Client: The target is a bacterial peroxiredoxin, with this sequence: MTQTSSSVAGAGAAGLRGKKLGVLLATAPASSNFAPVVALLSTALEEGLSVYLYCIDDGVRCAGTAELQALKARGLNLFACAYGAHRRHIAVDETAAFSGLTVVSDLIAGTDTFIAFT

The starting minibinder is: DDDFELPGLMRMPEGDILPILQLFARAARELLREDDDPDASYEIYLGEVDADGDAEPVIRIRVDSPDAEPTVTVDPPSADVRSYLVRLVRRR

Consultant: All structures and outcomes here are computed predictions, and none has been checked by experiment.

Client: What happens with L23→Y, in the binder's first helix?

Consultant: It brings a large predicted loss. Leucine sits against target L16, L40, T43 and A44, whereas with tyrosine the binder has no reliable placement. This mostly nonpolar patch may lack room for the ring. The starting design remains the baseline.

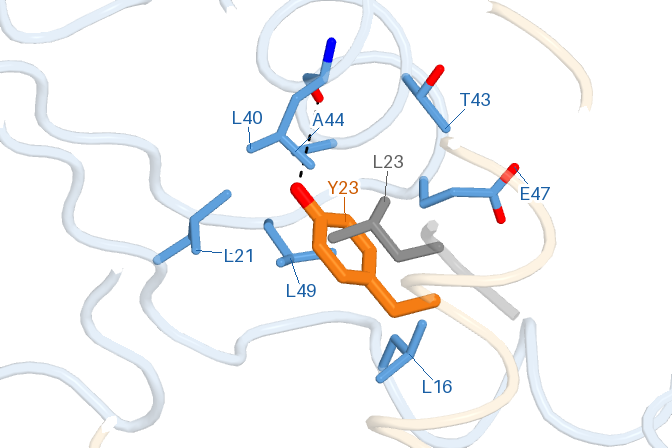
L23→Y, with the old side chain gray, the new one orange, and target residues including L16, L40, T43 and A44 blue. In every panel, a dashed line is a polar contact in that particular model; the text goes by what most predictions agree on, which may be fewer bonds.

Client: And D75→I, in a binder loop?

Consultant: The predicted loss is large. Aspartate only grazes target M1, T2 and Q3, yet isoleucine leaves the docking uncertain. Such faint contacts don't explain the result.

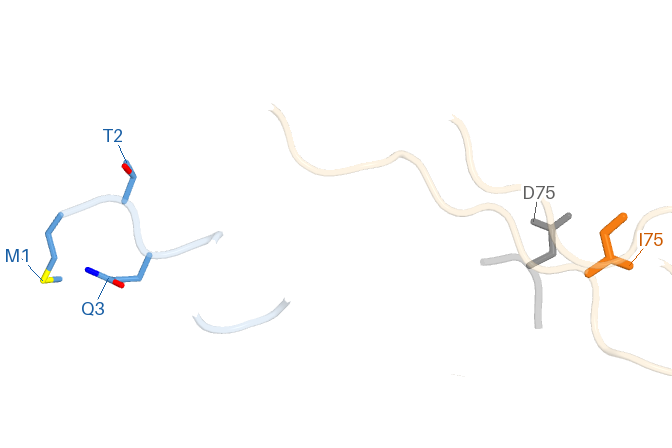
D75→I near target M1, T2 and Q3.

Client: How does P19→I fare in the first helix?

Consultant: It shows a large predicted loss. Proline lies against target G12, G15 and L16, and no dependable arrangement emerges with isoleucine. Glycines allow a close approach, which may suit a compact ring better than a branched side chain.

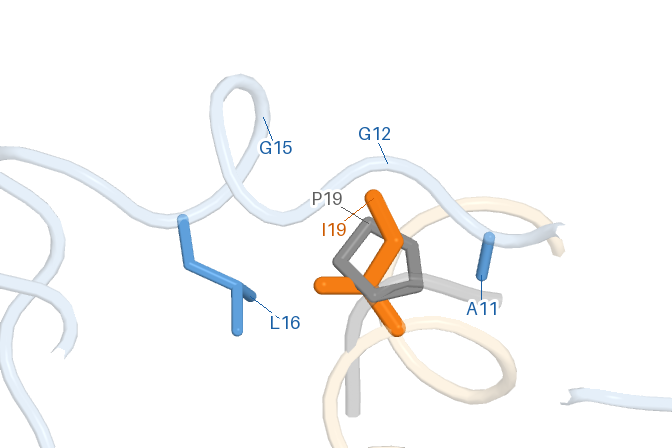
P19→I beside target G12, G15 and L16.

Client: What about L6→Y, in the binder's first strand?

Consultant: That is a predicted loss. Leucine meets target N33, P36, V37 and F117; tyrosine keeps only P36 and F117, and binder E69 loses target A9. The bigger, more polar side chain seems to fit less well.

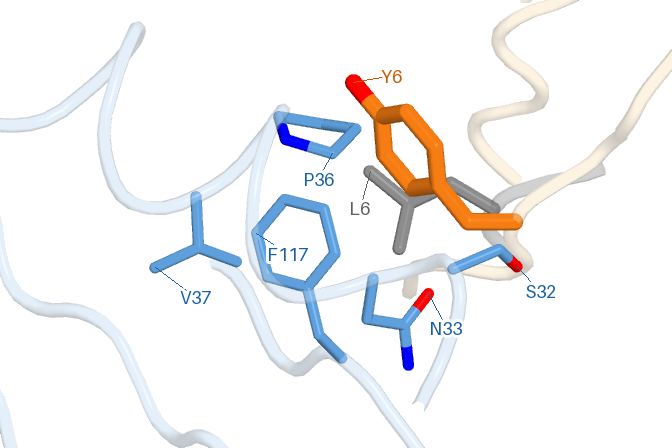
L6→Y among target N33, P36, V37 and F117.

Client: What does the L23→F trial show?

Consultant: A large predicted loss. Leucine's packing against target L16, L40, T43 and A44 gives way to an uncertain placement. Phenylalanine lacks tyrosine's hydroxyl, so ring size or shape is the likelier problem for both.

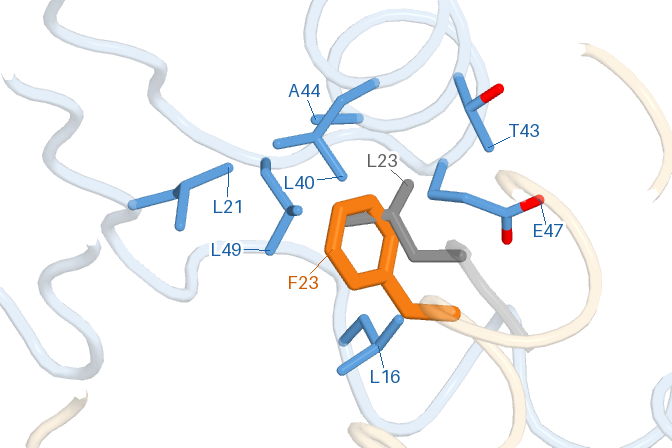
L23→F facing target L16, L40, T43 and A44.

Client: And Q22→K, next door in the helix?

Consultant: This substitution gives a predicted loss. Glutamine hydrogen-bonds to the backbone of target V8 and rests against V8 and G12, while lysine holds no lasting contact. Binder R26 picks up target T43, but binder I20 and E69 lose target T113 and A9, respectively.

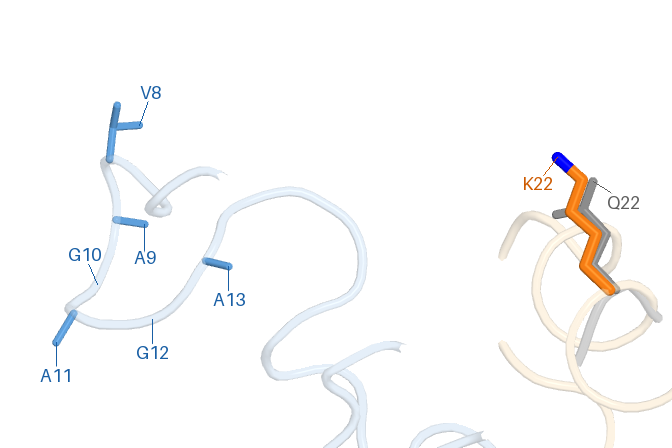
Q22→K alongside target V8 through A13.

Client: How about Q22→R?

Consultant: It also comes out as a predicted loss. Arginine merely brushes target V8, G12 and E47, without glutamine's hydrogen bond. Again binder R26 gains target T43 and binder E69 loses target A9. A neutral amide may suit this uncharged stretch better than either long, positive side chain.

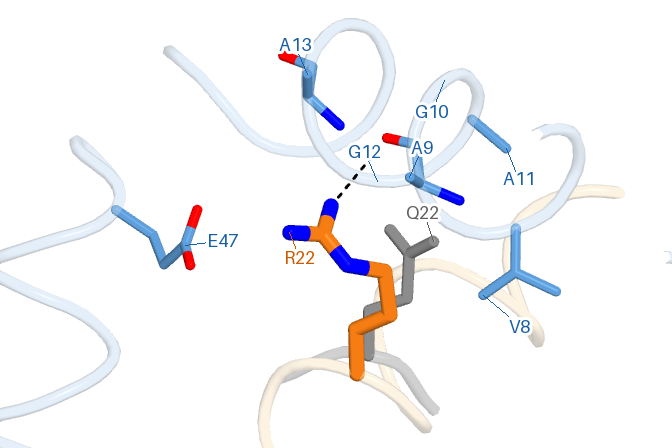
Q22→R with target V8, G12 and E47.

Client: What comes of L6→A?

Consultant: A predicted gain, and this design becomes the baseline. Alanine keeps target N33 and P36 while giving up V37 and F117, and the backbone of binder E5 gains a hydrogen bond to target S32. A smaller side chain may let the strand settle closer, which also fits tyrosine's result.

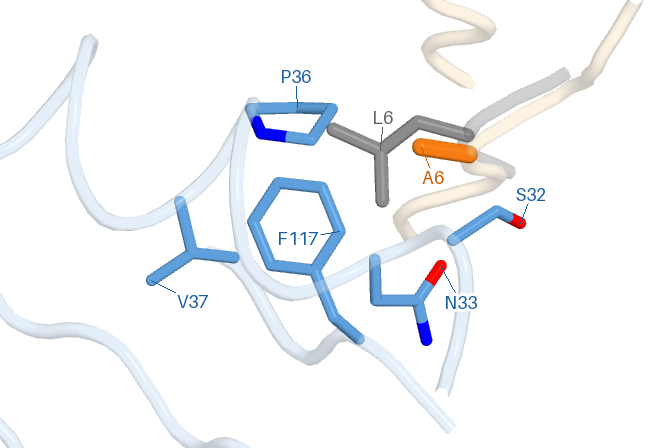
L6→A with target S32, N33, P36, V37 and F117.

Client: From that baseline, what does A6→P do?

Consultant: It causes a large predicted loss. Alanine's packing against target N33 and P36 dwindles to glancing contact with N33 and T118. Binder F4 loses target S32, although binder R26 gains target T43. Proline is compact, but it restricts the backbone and lacks an amide hydrogen, so it probably distorts the strand.

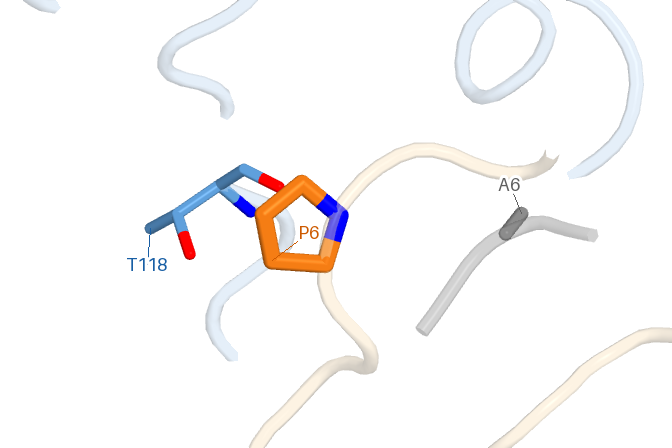
A6→P near target T118, with the old binder laid onto the new pose.

Client: And R11→I, in the loop after that strand?

Consultant: The result is a predicted loss. Isoleucine preserves the backbone-to-backbone hydrogen bond with target F114, but drops arginine's packing against target I108 and F114. Arginine's long hydrocarbon stem apparently reaches a surface that isoleucine cannot.

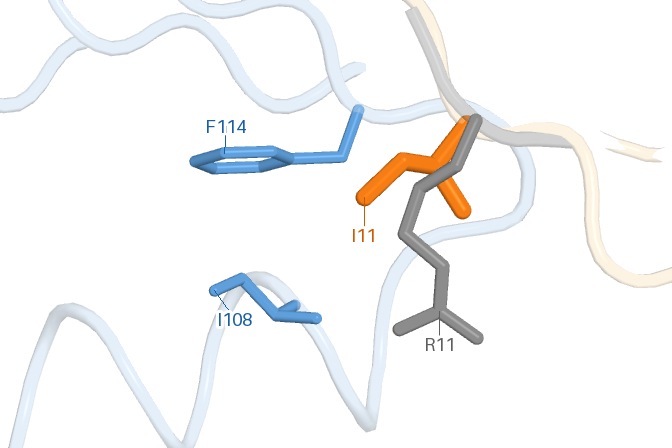
R11→I beside target I108 and F114.

Client: What about L31→F, in the first helix?

Consultant: Here there is a large predicted loss. In the baseline, leucine covers target A35, P36 and A39; with phenylalanine, the complex is poorly defined. These small helix residues may offer too little space for a rigid ring.

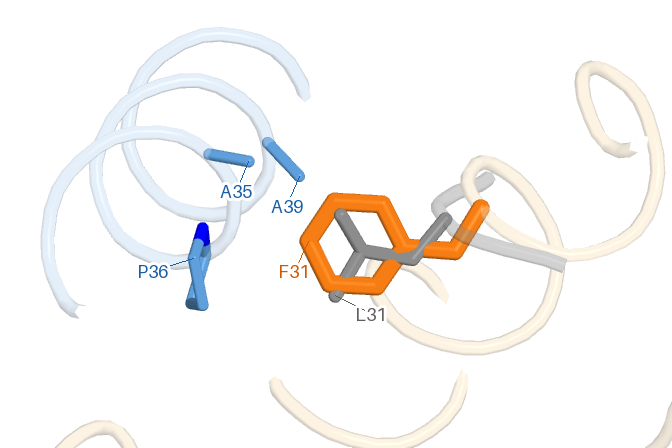
L31→F opposite target A35, P36 and A39.

Client: How does A27→L turn out, one turn earlier?

Consultant: As a large predicted loss. Leucine touches target A39 and L40, just as alanine does, and binder L18 gains target V8. However, binder L31 loses target A35 and P36, and binder E5 loses its hydrogen bond to target S32. The added bulk plausibly wedges the helices apart.

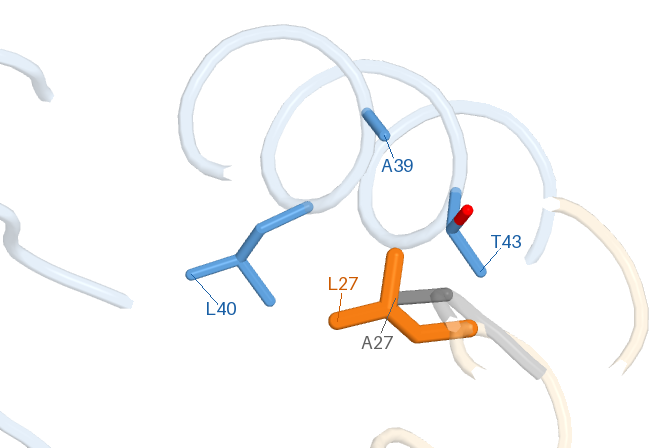
A27→L against target A39, L40 and T43.

Client: What is the effect of R11→E?

Consultant: A large predicted loss follows. The backbone bond to target F114 survives, but packing against target I108 and F114 goes, while binder R26 and T73 gain target T43 and Q3, respectively. Isoleucine loses the same packing at less cost, so the negative charge may add a penalty.

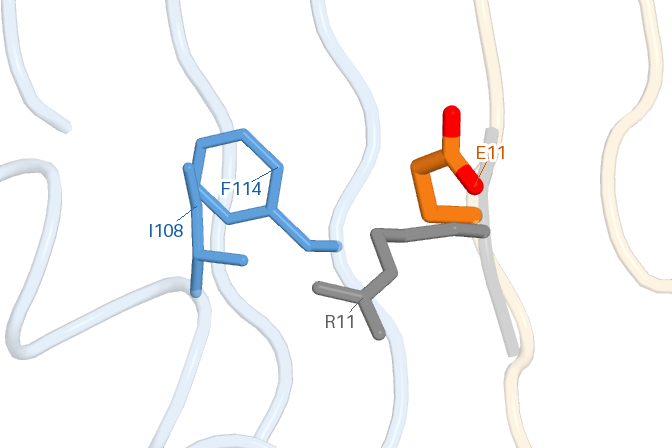
R11→E next to target I108 and F114.

Client: And G8→I, in the first strand?

Consultant: That trial yields a large predicted loss. Glycine skims target I115, A116 and F117, and the variant finds no convincing position. Neighboring binder L9 pairs its backbone with target A116, so a bulky side chain here could obstruct strand pairing.

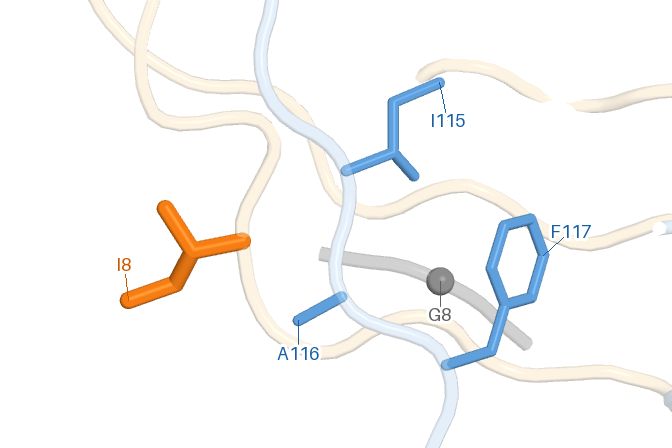
G8→I by target I115, A116 and F117, with the variant laid onto the earlier design's pose.

Client: What does F4→D do, earlier in that strand?

Consultant: It produces a large predicted loss. Phenylalanine rests on target S32 and P36, whereas aspartate scarcely reaches S32. A short, charged group is probably a poor replacement for an aromatic face against proline.

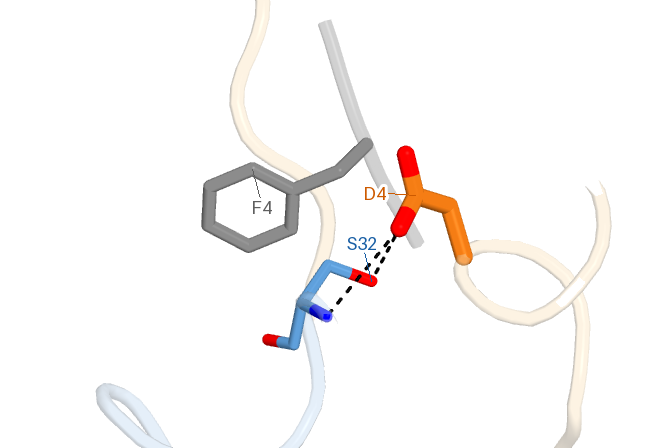
F4→D near target S32, with the old binder laid onto the new pose.

Client: How about G8→E?

Consultant: The predicted loss is again large. Glycine's light contact with target I115, A116 and F117 gives way to unreliable docking. Both a nonpolar and a charged replacement fare badly, suggesting a need for glycine's small size or backbone freedom.

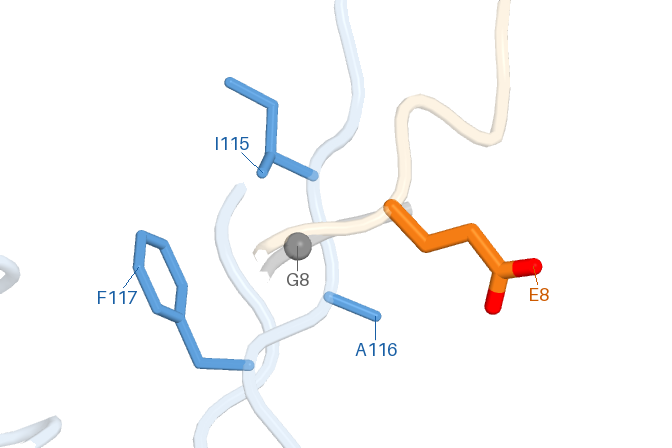
G8→E alongside target I115, A116 and F117.

Client: And F4→W?

Consultant: The prediction is essentially unchanged, so the baseline keeps phenylalanine. Tryptophan covers the same target S32 and P36, and binder R11 adds a hydrogen bond to the backbone of target D112 without evident benefit. Either aromatic side chain seems to serve.

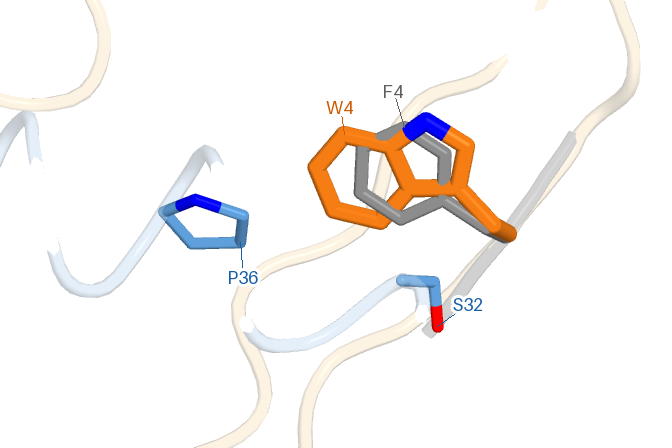
F4→W over target S32 and P36.

Client: What does A6→D do in the same strand?

Consultant: It leads to a large predicted loss. Alanine nestles against target N33 and P36, but with aspartate the binder's position becomes uncertain. Burying a charge beside target P36 and F117 is likely to be costly.

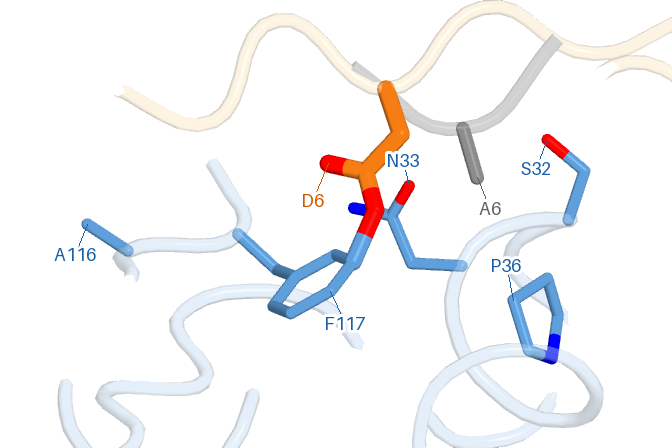
A6→D among target S32, N33, P36, A116 and F117.

Client: What happens with G47→A, in the binder's second strand?

Consultant: It gives a predicted gain and joins the baseline. Neither residue has a persistent target contact, but binder L23 now reaches target E47, and binder F24 reaches target F117. Alanine may stiffen the strand and help position the helix, though that is only an inference.

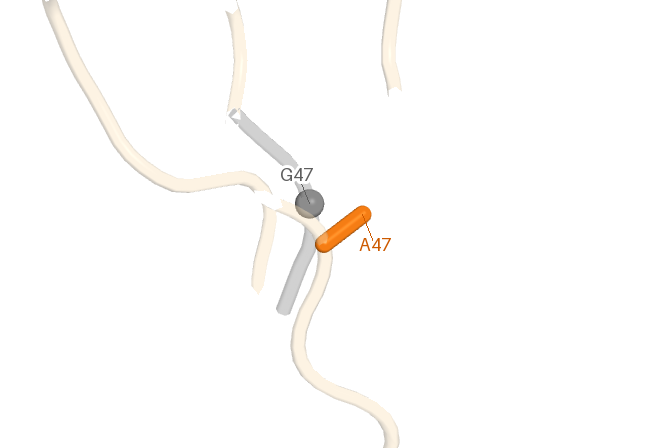
G47→A, with no target residue close enough to be drawn.

Client: Which design is best overall?

Consultant: The one carrying L6→A and G47→A, a large predicted gain over the start, with a confidently modelled interface. Its sequence is: DDDFEAPGLMRMPEGDILPILQLFARAARELLREDDDPDASYEIYLAEVDADGDAEPVIRIRVDSPDAEPTVTVDPPSADVRSYLVRLVRRR

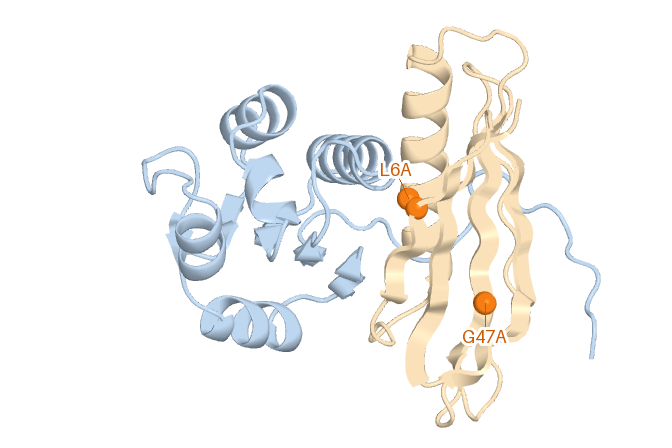
The final complex, with the target pale blue, the binder pale orange, and the side chains from L6→A and G47→A as orange spheres.

Client: What does this target want from a binder?

Consultant: The predictions favor strand pairing beside a closely fitted helix. Binder L9 and R11 bond backbone to backbone with target A116 and F114, while binder M10 covers target T113 and I115. Along this stretch of the binder, the predictions favor an aromatic at position 4, alanine at 6, glycine at 8 and arginine at 11, which in the final design also hydrogen-bonds to the backbone of target I108 and T111.

In the binder's helix, nonpolar P19, I20, L23, F24, A27 and L31 cover the surface around target L16, A39, L40 and I115, and binder R26 forms a salt bridge with target E47. Glutamine is preferred to lysine or arginine at binder position 22, although its contacts don't persist in the final design.

The predictions argue against extra bulk at binder positions 6, 8, 19, 23, 27 and 31, acidic residues at 4, 6, 8 and 11, and proline at 6. Away from the main interface, they favor keeping binder D75 and placing alanine at 47.